# Designing a minibinder for guanylate kinase

The target is guanylate kinase from Bacillota: MHYNFTMIILVGASASGKTATALKLASKFNLSKAVTSTTRQKRIGECDGVDYFFISKEEFLKRKENNEFVETTIYNNNYYGCGINQVADDKIIVLDPNGLHAFLKLKNRHVVSFLILCDEKKRKERMYSRGDKEEKIVERLRNDVNDFDNKKIGKTDFVVDTSNLSIEETADKIYELYIDKIKSN

The starting binder: MFKDFEEFAEEYRELFAELQAAPPGESRFGLEDHLEALLLKAQAQFGDPDEFERKFDRLKREMQ

Backbone model:
Amino acid sequence: MHYNFTMIILVGASASGKTATALKLASKFNLSKAVTSTTRQKRIGECDGVDYFFISKEEFLKRKENNEFVETTIYNNNYYGCGINQVADDKIIVLDPNGLHAFLKLKNRHVVSFLILCDEKKRKERMYSRGDKEEKIVERLRNDVNDFDNKKIGKTDFVVDTSNLSIEETADKIYELYIDKIKSN
Amino acid sequence: MFKDFEEFAEEYRELFAELQAAPPGESRFGLEDHLEALLLKAQAQFGDPDEFERKFDRLKREMQ
Repeated sequence: MHYNFTMIILVGASASGKTATALKLASKFNLSKAVTSTTRQKRIGECDGVDYFFISKEEFLKRKENNEFVETTIYNNNYYGCGINQVADDKIIVLDPNGLHAFLKLKNRHVVSFLILCDEKKRKERMYSRGDKEEKIVERLRNDVNDFDNKKIGKTDFVVDTSNLSIEETADKIYELYIDKIKSN
Repeated sequence: MFKDFEEFAEEYRELFAELQAAPPGESRFGLEDHLEALLLKAQAQFGDPDEFERKFDRLKREMQ
């Protein structure tokens, strides 16, 4: 199935700043985040249709059987997935490597993918600052080496090293590259 | 919107615990993103950065 849309995809290792960058892109350039569907219970402070579409496990599995998701994953007995109905112009989505590959299979020439790089020391500092303990930080850094190996990620349209950039500078750079890319297509 | 810092703290503590219990690998989809989004939302809502940082530092110590 082929979709014609212009969309930003961000992928990156733990604590790379990809989430903050996605939020800055959305607010500064009037773009919309694609909204993931999940089977986990909504938390205090979350809004259905904004943070997630909160649906039952039965509904999720029915939609998955009907091929209504671009990609799905499972964590802690809860399903997560991006609905095909979220694939639209000027959307932003943050994905893991498997999700990236699922979106790339859609054969959409207006999908613009970004690998967000950030040096390990800076990512470690961010994990500390959010409260992670040393043992977990070491585990995540080791796991990220495997998950973001070139053979697993493959080729993205851009690679952005954010080690010396603020979140706003990163968002500005991504938006500029995005606009230039969709204009040349 | 959070009612107060303690409502944010309860949500953060719960989500942080889920992230710490997550196995290594890609099966933790969304948890890190959600935790970062939650923190950014609270930082924007509770506009005194010095007071927020002090309360957040206390929260982090309590989570250890």

All structures and binding effects described here are computed predictions, not measurements.

## 1. F16H

Can you tell me whether F16H improves or worsens predicted binding? It improves it. In binder helix 1, phenylalanine rests against target loop residues G131 and D132. Histidine hydrogen-bonds to both, which probably suits this polar loop better. This design becomes the parent, the best so far and the basis for further changes.

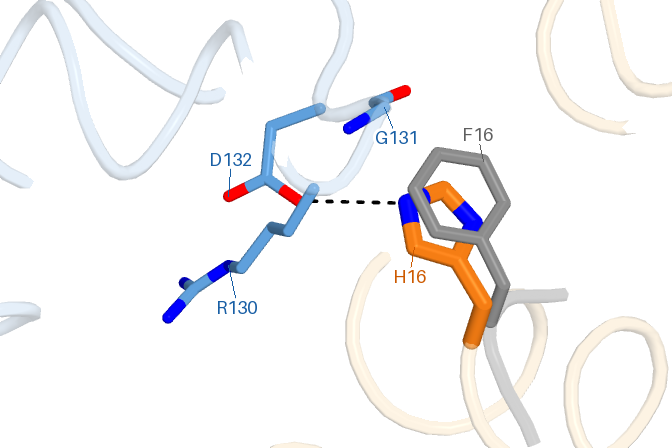
F16H beside target R130, G131 and D132, with the old side chain gray, the new one orange and target residues blue. In every panel, a dashed line is a polar contact in that particular model; only those that persist from model to model count as bonds in the text.

## 2. E18D/L19F/M63L

Does E18D/L19F/M63L reduce predicted binding? No, it increases it. In helix 1, D18 keeps the salt bridge to target R43, while the larger F19 gains packing against target R130 and R140. Binder position 63 stays peripheral. The new ring may explain the gain, though its effect is not isolated. All three changes enter the parent.

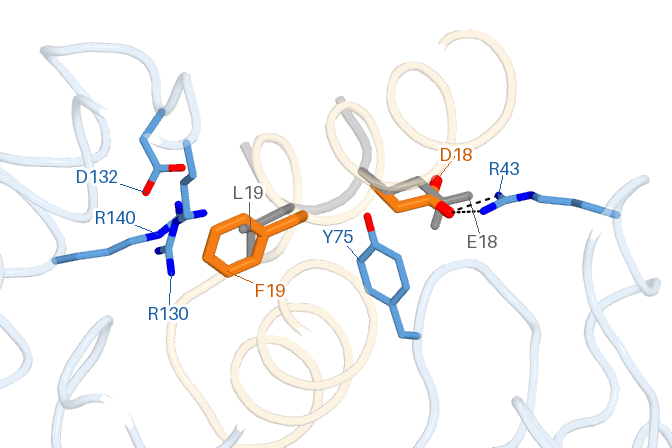
E18D and L19F with target R43, Y75, R130 and R140.

## 3. L15V

With L15V, is predicted binding increased, decreased or unchanged? Unchanged. Either side chain at this helix 1 position only grazes target R43, so there seems little to lose by shortening it. The parent stays.

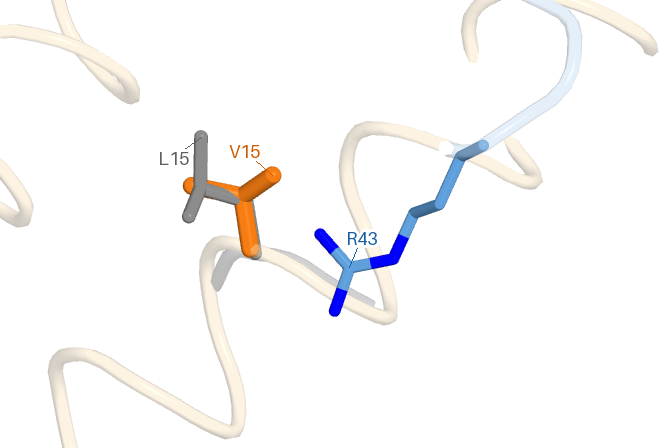
L15V beside target R43.

## 4. E14Y

Is it true that E14Y would leave predicted binding unaffected? Yes, essentially. Tyrosine still lies against target R43 but cannot form glutamate's salt bridge. Binder D18 also loses its bridge to that arginine while binder E11 gains one, so the acids of helix 1 may cover for each other. We keep the parent.

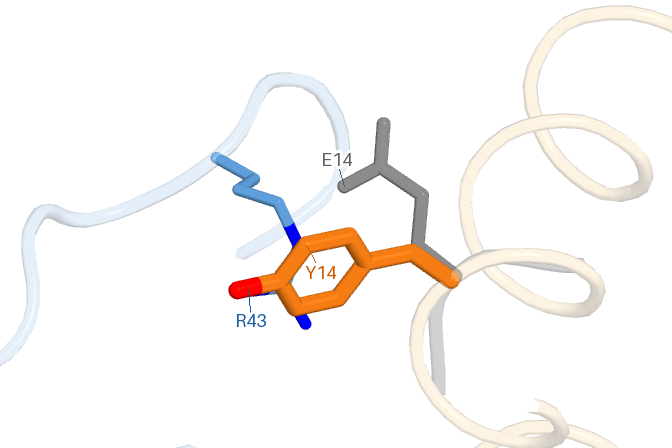
E14Y beside target R43.

## 5. E11M/A21Y/E36L

Is E11M/A21Y/E36L expected to bind more tightly than the parent? No, far less tightly. In helix 2, L36 meets target T19, A22 and K33 but gives up the salt bridge to target R130. In helix 1, M11 loses a hydrogen bond to the target's E46 backbone, and Y21 makes little contact. The binder shifts, plausibly because those polar links helped position it. The changes are dropped.

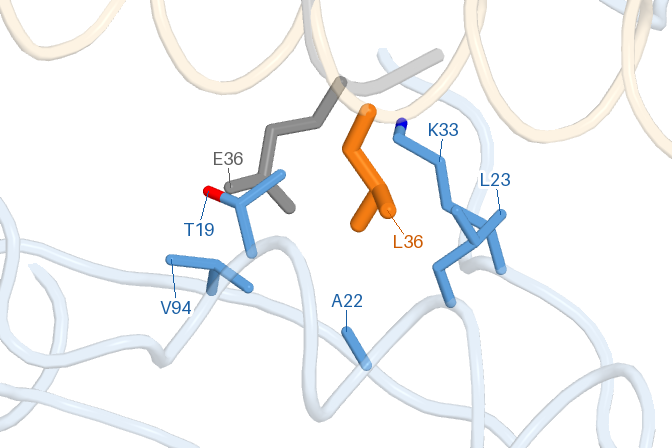
E36L near target T19, A22 and K33, with the old binder laid onto the new pose.

## 6. Y12T/E32D/L40E

Does Y12T/E32D/L40E improve or worsen modelled binding? It worsens it greatly, and the binder shifts. D32 retains the salt bridges to target K18 and R130. However, the short T12 loses tyrosine's hydrogen bond to the R130 backbone, and the charged E40 touches only target L23, where leucine also covers T19 and A20. These losses look the likelier causes, but none is tested alone. The parent stands.

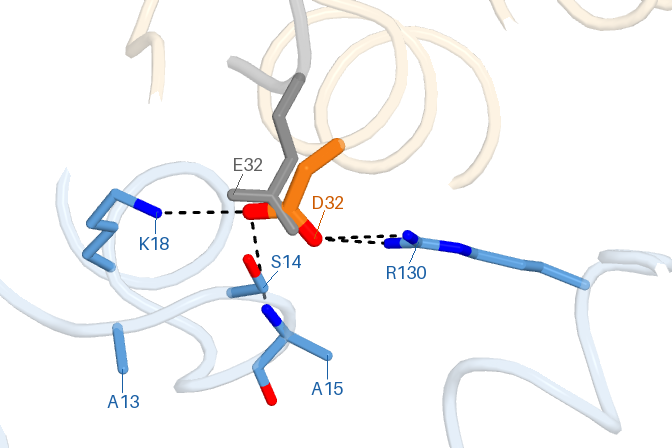
E32D with target S14, A15, K18 and R130.

## 7. D18L/P24F/F29E

Does D18L/P24F/F29E reduce predicted binding? Yes, sharply. L18 trades a salt bridge with target R43 for packing against Y75 and N76, while binder loop position 24 still meets target N143. In helix 2, E29 touches target L95 instead of D96 and F148. An acid so near D96 may be unwelcome, though the lost bridge could also matter. Nothing is carried forward.

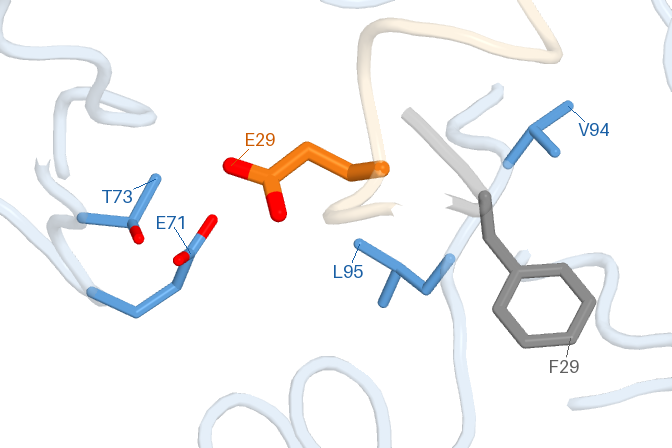
F29E near target E71, T73, V94 and L95, with the old binder laid onto the new pose.

## 8. F29N

How would you classify predicted binding after F29N: increased, decreased or unchanged? Greatly decreased. Asparagine gains a hydrogen bond to target D96 but loses the ring's contact with target F148. This lone change suggests that a hydrogen bond cannot replace nonpolar packing here. The parent stays.

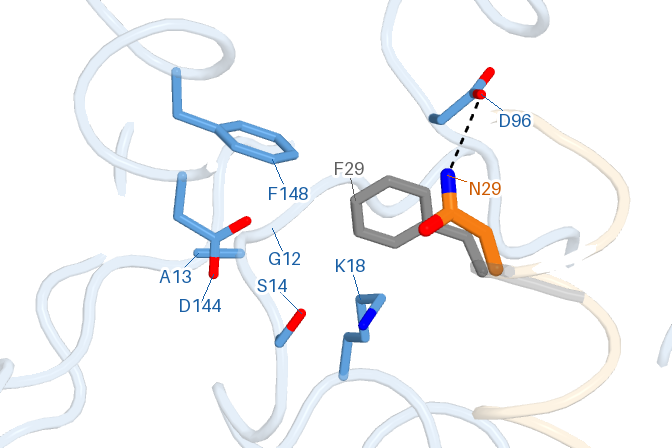
F29N with target K18, D96 and F148.

## 9. E26R/E32S/E36L

Would E26R/E32S/E36L leave predicted binding unaffected? No, it would drop steeply. Helix 2 loses three acids, and the binder moves. R26 has no stable partner, whereas glutamate meets target T73, D96 and N98. S32 forfeits salt bridges to target K18 and R130, and L36 forfeits another to R130. Losing these charge pairs probably contributes, and we keep the parent.

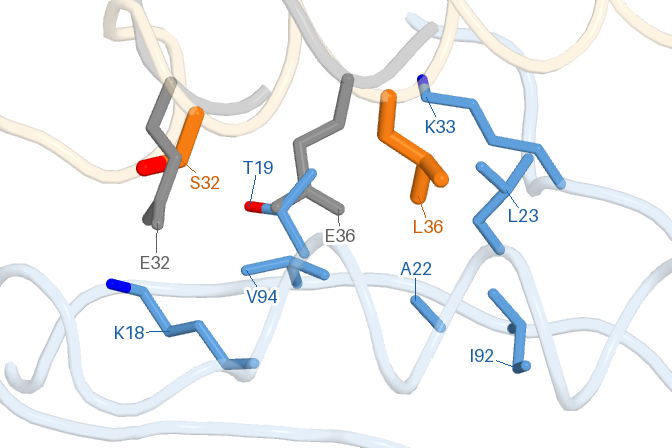
E36L and E32S near target K18, T19, L23 and K33, with the old binder laid onto the new pose.

## 10. L15V/F29V/K41R

Is L15V/F29V/K41R predicted to bind more tightly than the parent? Yes, more tightly. In helix 2, R41 forms a salt bridge with target D51, where lysine scarcely reaches the target. V29 loses target F148 but sits against L95 and D96, suggesting that a nonpolar side chain can serve here without a ring. Since L15V is neutral alone, the gain probably comes from one or both of the others. This design is the new parent.

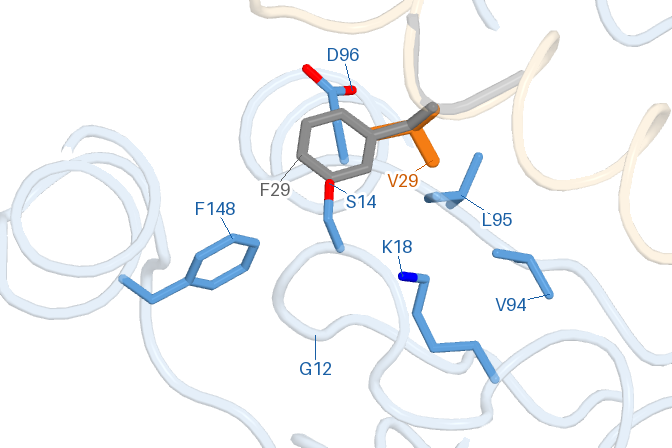
F29V with target V94, L95, D96 and F148.

## 11. Q20E

Can you tell me whether Q20E improves or worsens predicted binding? Neither; it looks neutral. This helix 1 position keeps touching target K133 and K136. Its new charge pairs with target R140 but also lies near the target's acidic D132, so attraction and repulsion may cancel. The parent keeps Q20.

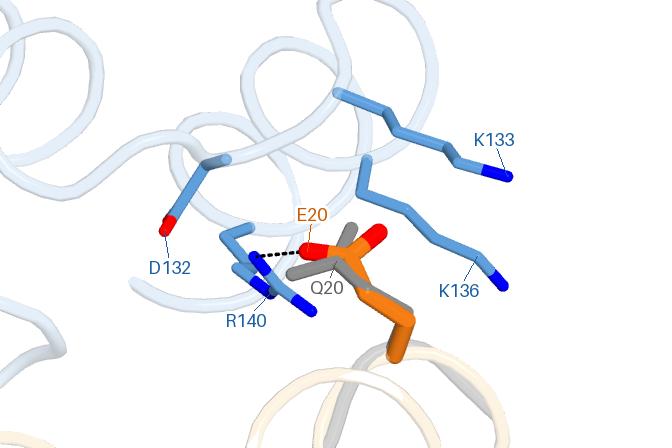
Q20E with target D132, K133, K136 and R140.

## 12. R28E

Does R28E reduce computed binding? No, binding holds. Reversing this helix 2 charge turns a like-charge encounter with target R140 into a salt bridge. You might expect a gain, and the contacts do not explain its absence. The parent is unchanged.

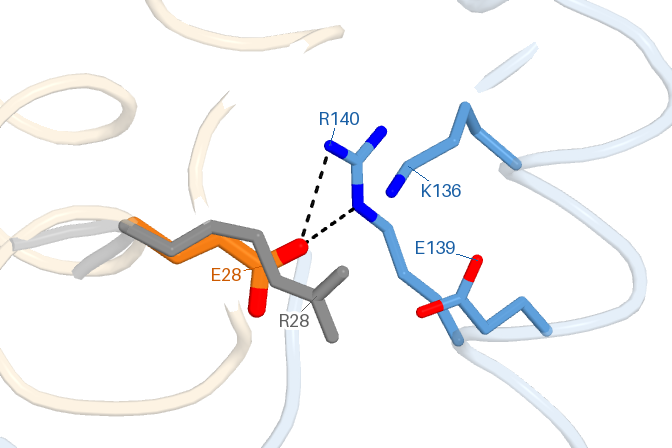
R28E with target K136, E139 and R140.

## 13. E32Q/H34N/Q64M

Is predicted binding increased, decreased or unchanged by E32Q/H34N/Q64M? Greatly decreased. The binder cannot be placed reliably, so its new contacts are unknown. In the parent, E32 pairs with target K18 and R130, H34 hydrogen-bonds to target D51, and the terminal Q64 bonds to the target's G131 backbone. Neutralizing E32 is a reasonable suspect, but the other changes may share the blame. We keep the parent.

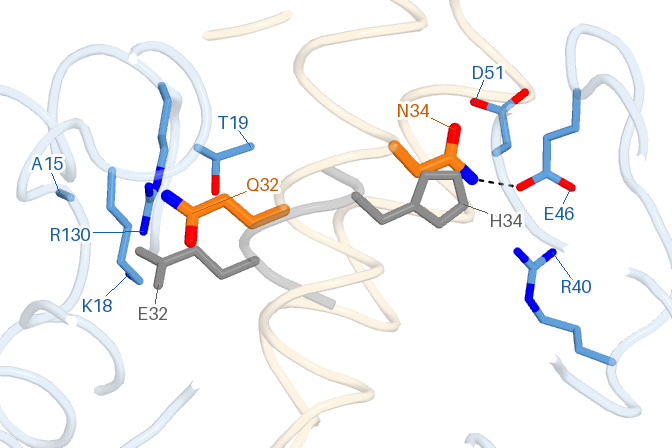
E32Q and H34N with target K18, E46, D51 and R130.

## 14. E7D/E26H/L63Q

Is it true that E7D/E26H/L63Q would leave predicted binding unaffected? No, it would drop. H26 removes a negative charge near target E71 and D96 and adds a hydrogen bond to D96. But the shorter D7 largely loses target I44 and G45, and Q63 in helix 3 has no lasting contact. Weaker packing along helix 1 may outweigh the charge relief. The parent stands.

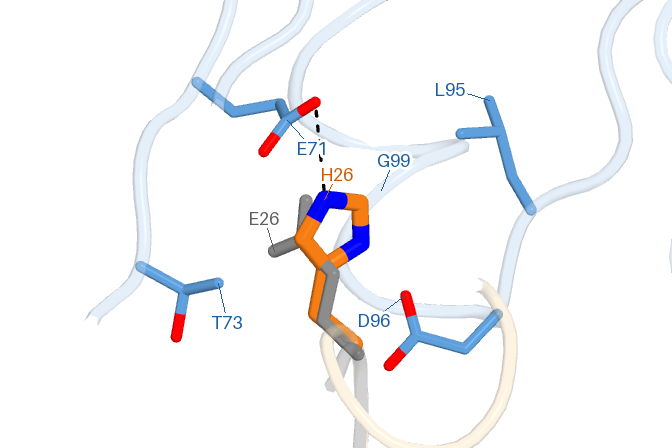
E26H with target E71, T73 and D96.

## 15. E14A/E26M/E36D

Is E14A/E26M/E36D modelled to bind more tightly than the parent? No, about as tightly. Binder A14 still touches target R43, M26 keeps its backbone hydrogen bond to target D96, and D36 preserves the salt bridge to target R130. At position 36, charge seems to matter more than length. These changes are not adopted.

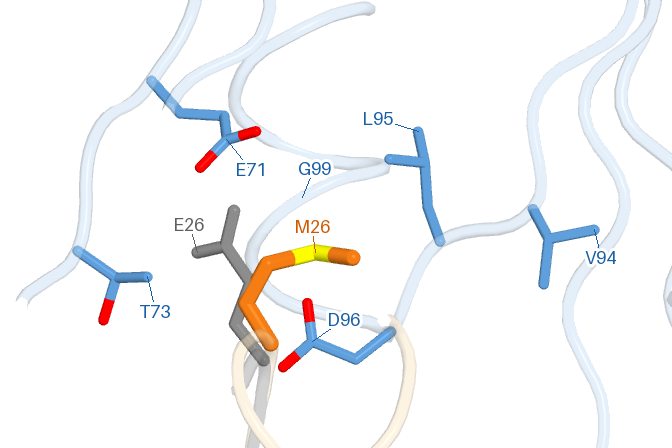
E26M with target E71, T73 and D96.

## 16. D33F/E36I/L38F

Does D33F/E36I/L38F improve or worsen predicted binding? It worsens it greatly. All three new helix 2 side chains touch the target, with F38 reaching G45. Yet F33 loses a hydrogen bond to target T19 and a salt bridge to target K33, and I36 loses the bridge to R130. Nonpolar contact apparently cannot make up for those pairings. The parent stays.

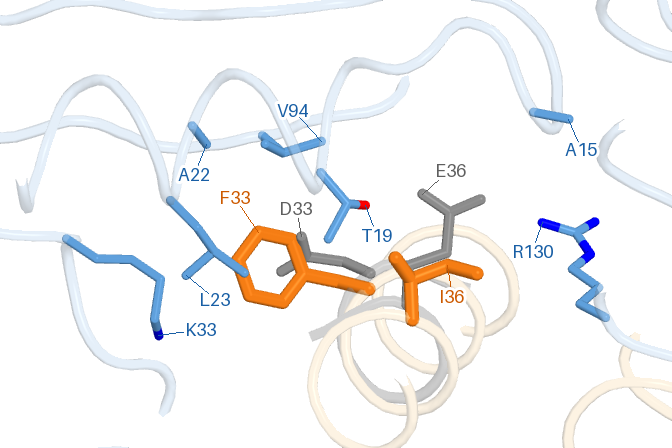
D33F and E36I with target T19, L23, K33 and R130.

## 17. E10A/A22P/H34R

Does E10A/A22P/H34R reduce predicted binding? Yes, by a wide margin. Binder position 10 has no stable contact either way, while P22 in the loop loses alanine's contact with target Y75. R34 pairs with target E46 but loses the hydrogen bond to D51 and approaches the target's R40 and R43. Repulsion there, or a loop constrained by proline, could explain the drop. The parent is retained.

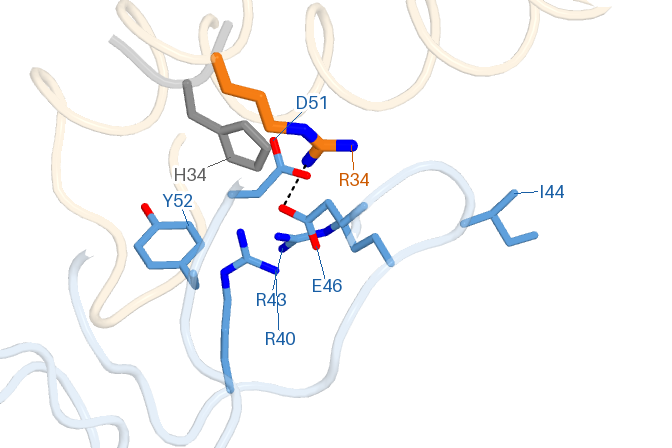
H34R with target R40, R43, E46 and D51.

## What this target wants

Design 10 is the best overall, carrying L15V/F16H/E18D/L19F/F29V/K41R/M63L, and is predicted to bind far better than the start.

Its sequence: MFKDFEEFAEEYREVHADFQAAPPGESRVGLEDHLEALLLRAQAQFGDPDEFERKFDRLKRELQ

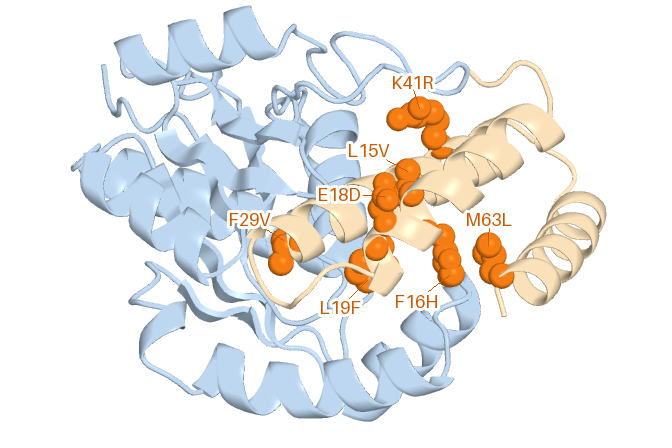
The final complex, with the target pale blue, the binder pale orange and side chains that differ from the start as orange spheres.

The predictions favor acids at binder positions 32, 33 and 36, facing target K18, K33 and R130. Every design that removes one of these charges fares far worse, although each carries other changes too. Along the same helix, they favor a nonpolar residue at 29, and the best design engages target D51 through both H34 and R41.

In helix 1, they favor a hydrogen-bonding histidine at 16 beside target G131. With less certainty, they support Y12 reaching the target's R130 backbone, an aromatic ring at 19 against target R130 and R140, and acids near target R43. Binder positions 14, 15, 20 and 28 tolerate the replacements tried.

The changes to avoid are a polar residue at 29, hydrophobic replacements for the paired helix 2 acids and, more tentatively, arginine at 34 or proline at 22. An added salt bridge or hydrogen bond does not by itself ensure better predicted binding, so weigh it against the neighboring charges and the contacts it replaces.